# A nanobody against a Bacillaceae IDEAL domain-containing protein

A tryptophan on a beta strand, with leucine and tyrosine side chains nearby, marked the site on the target, an IDEAL domain-containing protein from Bacillaceae. Every structure and binding outcome described here was predicted by computer, and none was measured.

Target sequence: MYKNGFARSQMARSMSRETFLKYVATTIERQLQEWNASYAVVVLKLTDYHVWVNGTEEYYELSVAVDELEQLQKSSPYALDRHIWRLLQNQGLSIEKGYGDYIEFVMQ

Starting nanobody: QLQLVESGGGLVQAGGSMRLSCAASGSSSRYAPGWHRQAPGKQRELVAAITVHHLRHDDSVKGRFTISRDNTKNTVYLQMNSLKVEDTAVYYCAREWAGFNSTHYWGQGTQVTVSS

Computed backbone of the complex, before any changes:
């Protein structure tokens, strides 16, 4: 039985900021790969956190400031996922139906 | 299995130049090779990273270091110009976080020593 983001809330409370970002990026990569297996997501730490998304012919890049990541991690179970998906969507990534309820829940 | 081999380090005078190379065997376009460095007593820090579509340099080396890649050789380079004594460190070629199959691969490192 799925609870209203309970498992994700537990992860957000227990994981370090960087571990949580890596977990969310991995979740996003898995969803992207269901649409196109060539997608890869890379997370870097420079001054800000950077998330790079590569597909076959398309690519996307976004950044998240340290304070912004902390706020998103504390906000709601899928706030970080939603933030990244919206940034990708604003850059032209087509969001399709995902596995289970993930995309529908995250993108409400 | 992905293997990373660094080369090109050594001793150089301040103001000089040096090029590091990182050859990857069994690599794929899904990873983002990068250069890190670690000075004695300091934490390892990312210097630059590159994929087919992206590149970024840390602000501390921007304008002096240039990361590049040769896709036909699966090799990534770090061209280091205007070297400073504070650039002295062991330089590592590493795969950055790649979400689905992310495992950090660290080479043995190559020492860069910049003398005044």

Numbering is sequential along each chain and follows no antibody scheme. At the start, the binder's Ala32 in CDR1 and Ala49, Thr51, His54 and Arg56 in CDR2 gathered around that tryptophan, target Trp52. The binder's framework Leu46 lay against target Leu44 and Leu46, while CDR3 reached target Lys22, Val41 and Leu44.

## Round 1: R30T+A32V+A49V+I50L

R30T+A32V+A49V+I50L was inferior to the starting design by the score and was dropped. Binder Arg30 had rested on target Ala40, the two alanines had met target Trp52, and Ile50 had only grazed it. The variant could not be placed reliably. The valines may have crowded the tryptophan, but this round did not separate the four mutations.

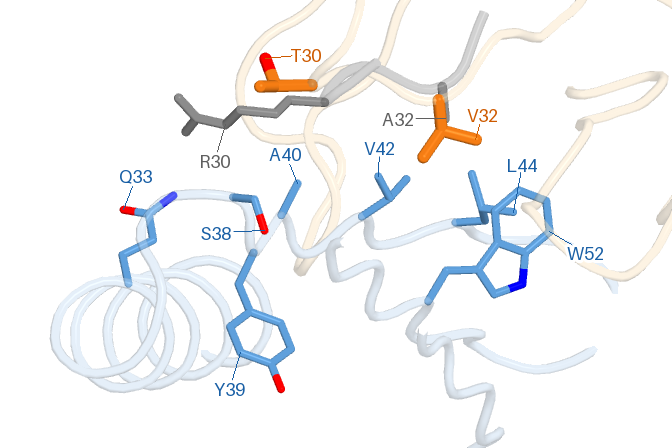
R30T and A32V laid onto the earlier pose near target Ala40, Val42 and Trp52, with old side chains gray, new ones orange and target residues blue. In every panel, a dashed line is a polar contact in that particular model; the description keeps to bonds found in a majority of the models.

## Round 2: F100T

F100T was superior by the score and became the best design so far. In CDR3, phenylalanine and threonine alike only brushed Thr26 on the target's helix, so the contacts did not explain the gain. A small polar side chain may have suited this polar stretch better than an aromatic ring.

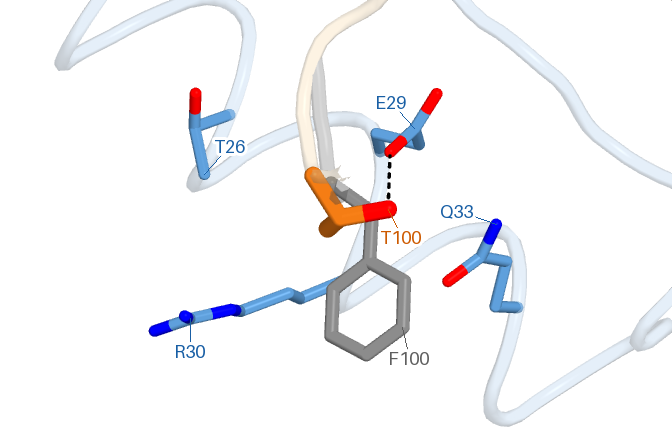
F100T beside target Thr26, Glu29, Arg30 and Gln33.

## Round 3: H53N+D58W+E96H+T100Y

By the score, H53N+D58W+E96H+T100Y was far inferior to the F100T design, which stayed in place. Binder His53 had contacted target Tyr59 and binder Glu96 target Leu44, while the other two positions made marginal contact. No dependable pose emerged, so the cost of altering those contacts could not be distinguished from that of adding two large aromatics.

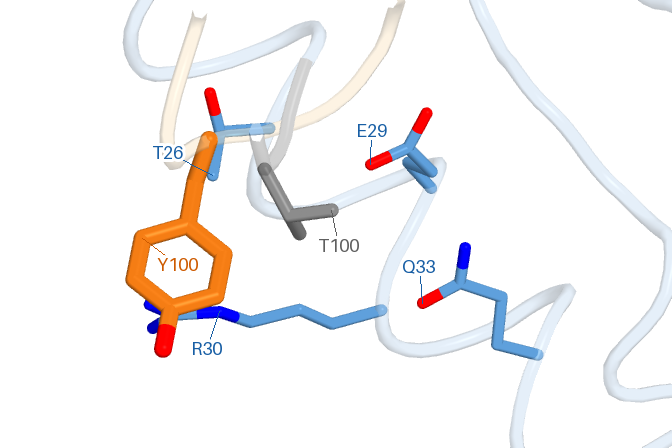
T100Y laid onto the earlier pose, near target Thr26, Glu29 and Arg30.

## Round 4: H53P

H53P was far inferior by the score and was discarded. The CDR2 histidine had leaned on target Tyr59, and the proline variant had no trustworthy placement. Proline removes both the imidazole and the backbone NH and restricts the chain, so it may have distorted the loop as well as giving up a contact.

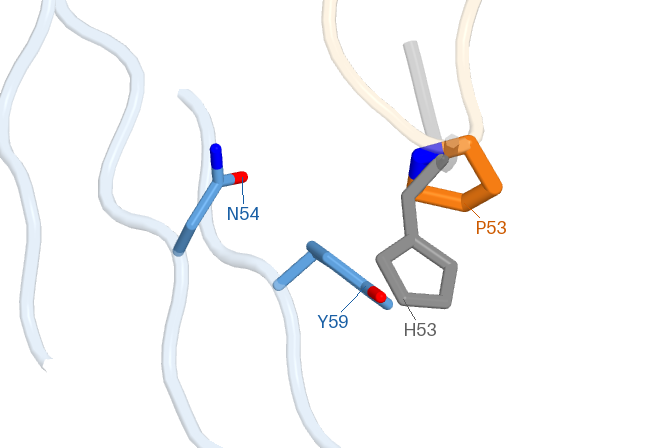
H53P with target Asn54 and Tyr59.

## Round 5: H53G+H54R+H57Y+A98T

The combination H53G+H54R+H57Y+A98T proved far inferior by the score and was not kept. Binder His54 had hydrogen-bonded to target Asn54 and touched target Trp52, Tyr59, Tyr60 and Glu61, alongside binder His53. Binder His57 and Ala98 were peripheral. Losing the adjacent histidines was a plausible cause, though the variant's pose was too uncertain to show it.

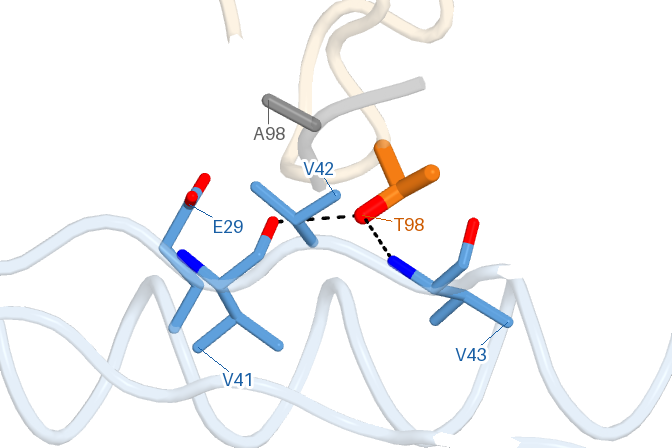
A98T near target Glu29, Val41, Val42 and Val43.

## Round 6: W97M

W97M came out far inferior by the score, so tryptophan stayed. In the best design so far, this CDR3 residue only skimmed target Val41, Val42 and Val43, yet with methionine the nanobody had no reliable pose. Such light contacts did not account for the loss; an effect on loop shape was possible.

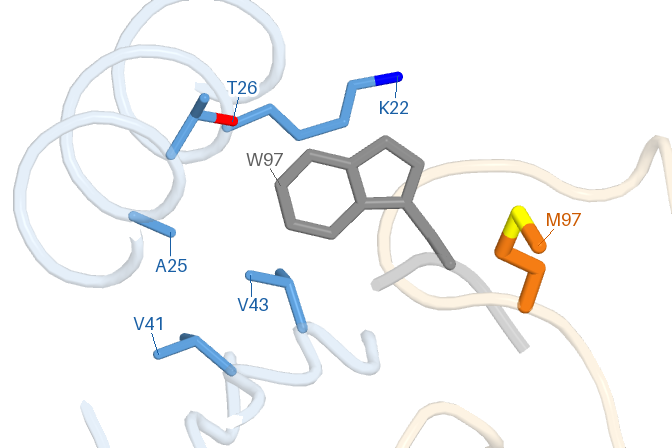
W97M with target Lys22, Thr26, Val41 and Val43.

## Round 7: A49V

Alone, A49V was inferior by the score and was set aside. The methyl group of binder Ala49 had fitted against target Leu44 and Trp52, and the valine variant could not be positioned with confidence. This suggested too little room for a branched side chain, even on a hydrophobic patch.

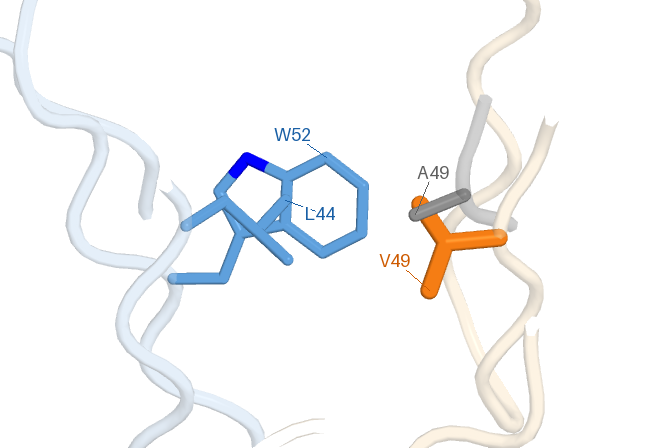
A49V against target Leu44 and Trp52.

## Round 8: A32T+W97G+A98T+G99A

A32T+W97G+A98T+G99A was far superior by the score, and all four mutations were carried forward with F100T. Binder Gly99 had offered a backbone hydrogen bond to target Thr26. Ala99 kept it, nestled against target Ala25, Thr26, Glu29 and Val41, and made a backbone-to-backbone hydrogen bond with Val41, linking the binder to both helix and strand.

Binder Thr32 touched target Trp52 more lightly than alanine had, and positions 97 and 98 remained marginal. Elsewhere, binder His53 gained a hydrogen bond to target Tyr59, binder Asp58 and Thr100 settled on target Leu46 and Thr26 respectively, and binder Glu96 left target Leu44. The new methyl group may have filled a small hollow while Gly97 let the loop adjust, but no single mutation could be credited.

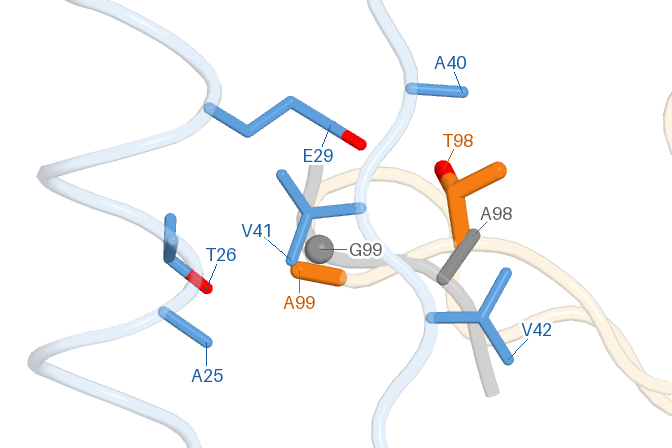
G99A and A98T among target Ala25, Thr26, Glu29, Ala40 and Val41.

## Round 9: A49V+H54A+R56Y+A99L

Against the new best design so far, A49V+H54A+R56Y+A99L was far inferior by the score and was rejected. It removed the binder's His54 hydrogen bond to target Asn54 and its Arg56 salt bridge to target Glu61, and enlarged two closely fitted alanines. No credible pose remained. Only A49V had been tried alone, so the others' shares were unknown.

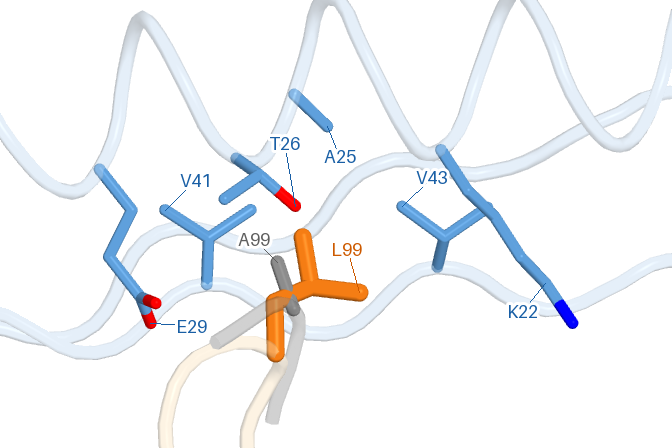
A99L near target Ala25, Thr26, Glu29 and Val41.

## Round 10: H54L

H54L was inferior by the score, and histidine was retained. Binder His54 had lain against target Trp52, Tyr59 and Tyr60 and hydrogen-bonded to target Asn54, whereas leucine held no lasting contact. Binder Thr32 and Thr51 gained some packing, but binder Asp58 lost its hold on target Leu46 and Thr47. The site appeared to prefer a flat, polar ring to an aliphatic group.

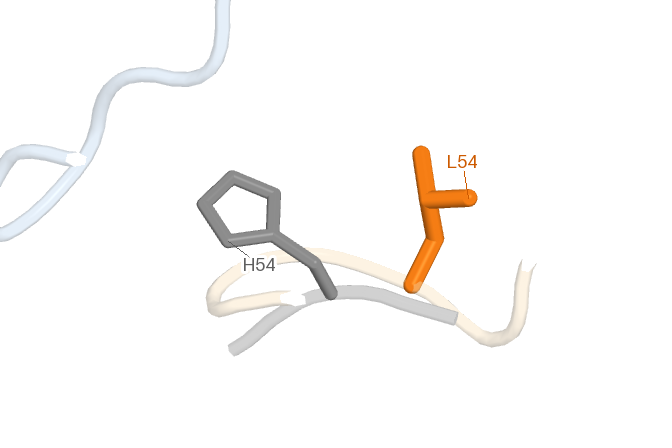
H54L with the old binder laid onto the new pose and no target residue close enough to draw.

## Round 11: H53S+H57F+D58I+T100S

The score rated H53S+H57F+D58I+T100S far inferior, and it went no further. The pose shifted, with binder residue 53 moving from target Tyr59 to Glu57 and Glu58. Binder Phe57 and Ile58 found no stable partner, and isoleucine could not replace the aspartate's hydrogen bonds to target Thr47. Binder Ser100 still hydrogen-bonded to target Glu29 but lacked threonine's packing against the helix. Binder Leu46 and Ala49 also came off target Leu44, so the disruption extended beyond the mutated positions.

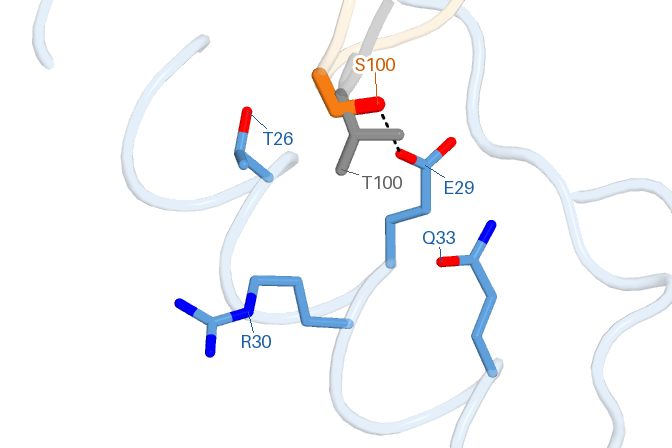
T100S beside target Thr26, Glu29 and Arg30.

## Round 12: T32F+A49I+R56I+T98W

T32F+A49I+R56I+T98W was far inferior by the score and was abandoned. Binder Arg56 had stretched across target Leu46, His50 and Trp52 to pair with Glu61, a charge pairing isoleucine cannot make. The other mutations added bulk at the binder's snug Ala49 and lightly engaged Thr32 and Thr98. With the pose unresolved, both crowding and the lost charge remained possible causes.

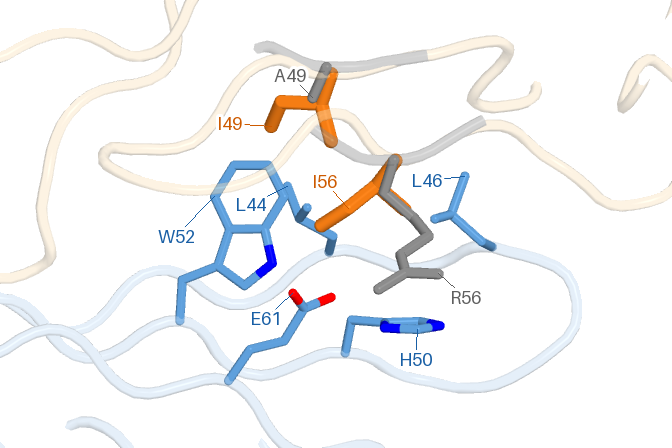
R56I and A49I laid onto the earlier pose, with target Leu44, Leu46, Trp52 and Glu61.

## Round 13: E96I

E96I was superior by the score and joined the best design so far. Glu96 in CDR3 no longer had a persistent target contact, whereas isoleucine packed against target Leu44. Binder Thr32 also closed onto target Trp52. A hydrocarbon side chain probably suited the leucine better than a carboxylate, which is costly to take out of water.

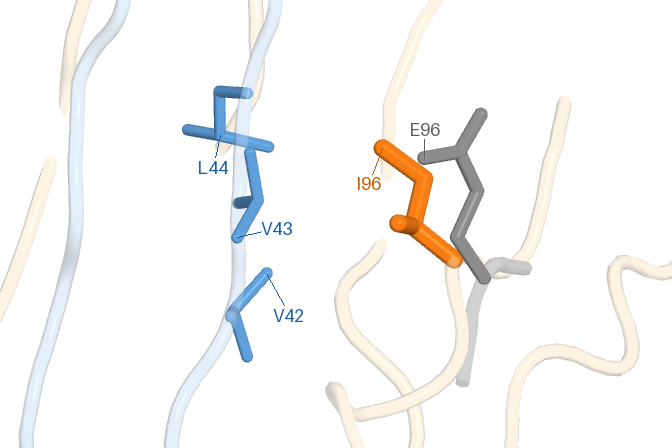
E96I facing target Val42, Val43 and Leu44.

## Round 14: T32R+A49M+R56E+D58P

Compared with the E96I design, T32R+A49M+R56E+D58P was far inferior by the score and was dropped. Long side chains replaced binder Thr32 and Ala49 next to target Trp52, an acid replaced the partner of target Glu61, and proline removed the carboxylate that bonded to target Thr47. Crowding, repulsion and lost hydrogen bonds were all plausible, but no firm pose was available to confirm them.

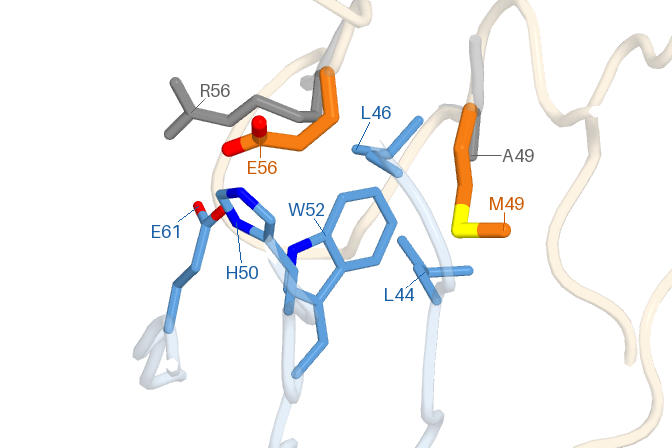
R56E and A49M laid onto the earlier pose, with target Leu44, His50, Trp52 and Glu61.

## Round 15: V52G

V52G was about level by the score and was not adopted. Neither valine nor glycine at this CDR2 position kept contact with the target. Nearby, binder Thr51 gained contacts with target Asn54 and Tyr59, while binder His53 lost target Tyr59 and binder His54 lost target Trp52 and Asn54. These changes may have roughly cancelled.

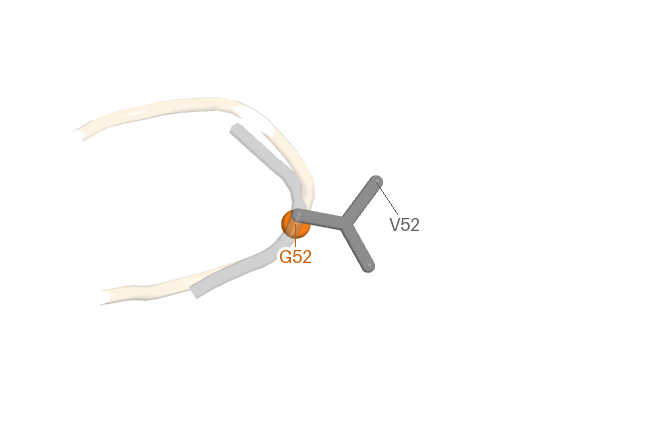
V52G, with no target residue near enough to draw.

## Round 16: H54I+D58Q+A99R+T100K

H54I+D58Q+A99R+T100K turned out far inferior by the score and was discarded. All four original binder residues had made hydrogen bonds, to target Asn54, Thr47, Thr26 and Glu29 respectively. The variant gave no convincing pose. Two positive charges near target Glu29 did not rescue it, perhaps because long side chains could not fit where alanine and threonine had.

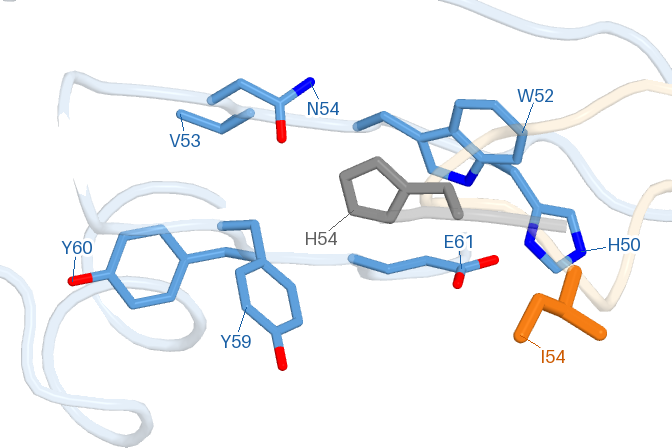
H54I laid onto the earlier pose, among target Trp52, Asn54, Tyr59 and Tyr60.

## Round 17: H54L

H54L, now tried with Ile96 present, was again inferior by the score and was not kept. Leucine reached target Tyr59 but lacked histidine's contacts with target Trp52, Asn54 and Tyr60. The nanobody shifted, taking its Leu46 and Ala49 off target Leu44. The repeat supported the inference that hydrophobicity alone could not replace this histidine.

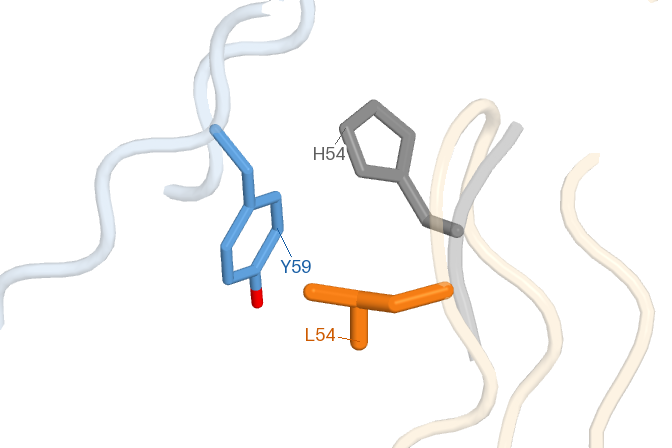
H54L near target Tyr59, with the old binder laid onto the new pose.

## Round 18: H53V+H54I+R56Y+T98W

By the score, H53V+H54I+R56Y+T98W was far inferior, leaving the best design so far unchanged. It stripped CDR2 of both histidines on target Tyr59 and the arginine paired with target Glu61, and put a large ring at the marginal binder position 98. Its placement was uncertain, though the result fitted a need for polar contacts from CDR2.

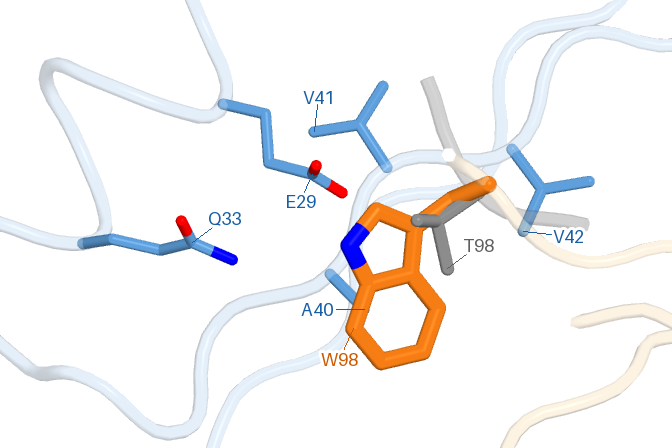
T98W laid onto the earlier pose, near target Glu29, Ala40 and Val41.

## Round 19: T51L

T51L was inferior by the score, so threonine remained. Leucine preserved this CDR2 position's contact with target Trp52 and added target Tyr59. However, binder His53 lost that tyrosine, and binder His54 lost target Trp52 and its hydrogen bond to target Asn54. The larger side chain seemed to gain packing at its neighbours' expense.

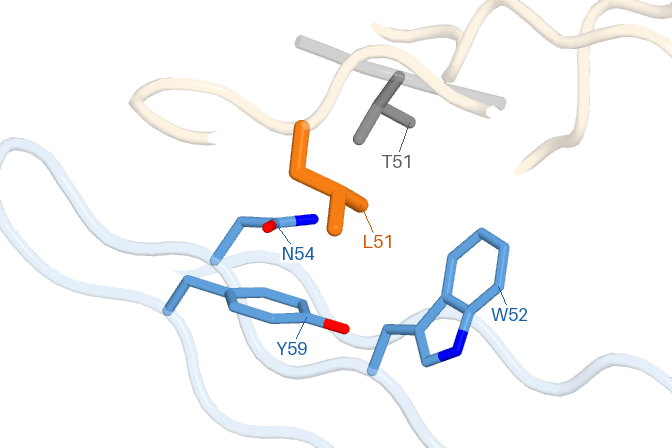
T51L with target Trp52, Asn54 and Tyr59.

## The final design: A32T+E96I+W97G+A98T+G99A+F100T

The best design overall came from round 13 and included the mutations of rounds 2 and 8. It was far superior to the start by the score, and its interface was predicted with confidence.

Final sequence: QLQLVESGGGLVQAGGSMRLSCAASGSSSRYTPGWHRQAPGKQRELVAAITVHHLRHDDSVKGRFTISRDNTKNTVYLQMNSLKVEDTAVYYCARIGTATNSTHYWGQGTQVTVSS

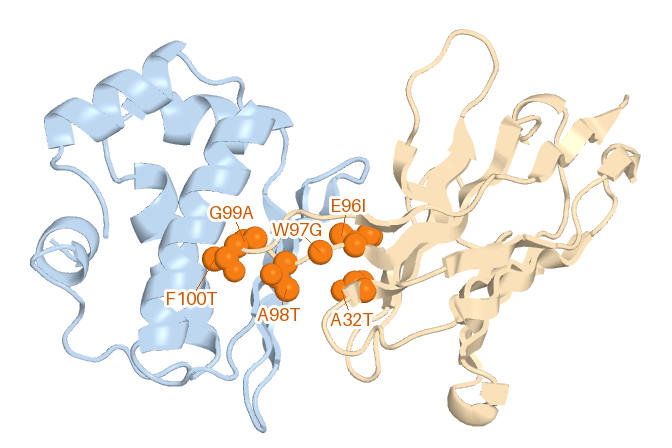
The whole final complex, with the target pale blue, the binder pale orange and side chains that differ from the start as orange spheres.

## What the target wanted from a binder

Along the target's strands, the predictions favored compact packing bordered by polar contacts. Binder Thr32, Ala49 and Thr51 fitted around target Trp52, while the hydrophobic binder residues Leu46, Ala49 and Ile96 covered target Leu44. Binder His53 rested on target Tyr59, and binder His54 combined ring packing with a hydrogen bond to target Asn54. Binder Arg56 paired with target Glu61 and binder Asp58 bonded to target Thr47, although neither was mutated alone.

At the target's helix, the predictions favored small CDR3 residues: Ala99, with its backbone bonded to target Thr26 and Val41, and Thr100, bonded to target Glu29. Ala99 was favored only as part of a set with Thr32, Gly97 and Thr98, and methionine alone at position 97 fared much worse than tryptophan.

The predictions disfavored extra bulk at binder positions 49 and 51, proline at 53, leucine at 54, and every combination that removed Arg56 or Asp58 or enlarged Ala99. Overall, they favored leaving CDR2 intact and fitting CDR3 closely to the target's helix and neighbouring strand.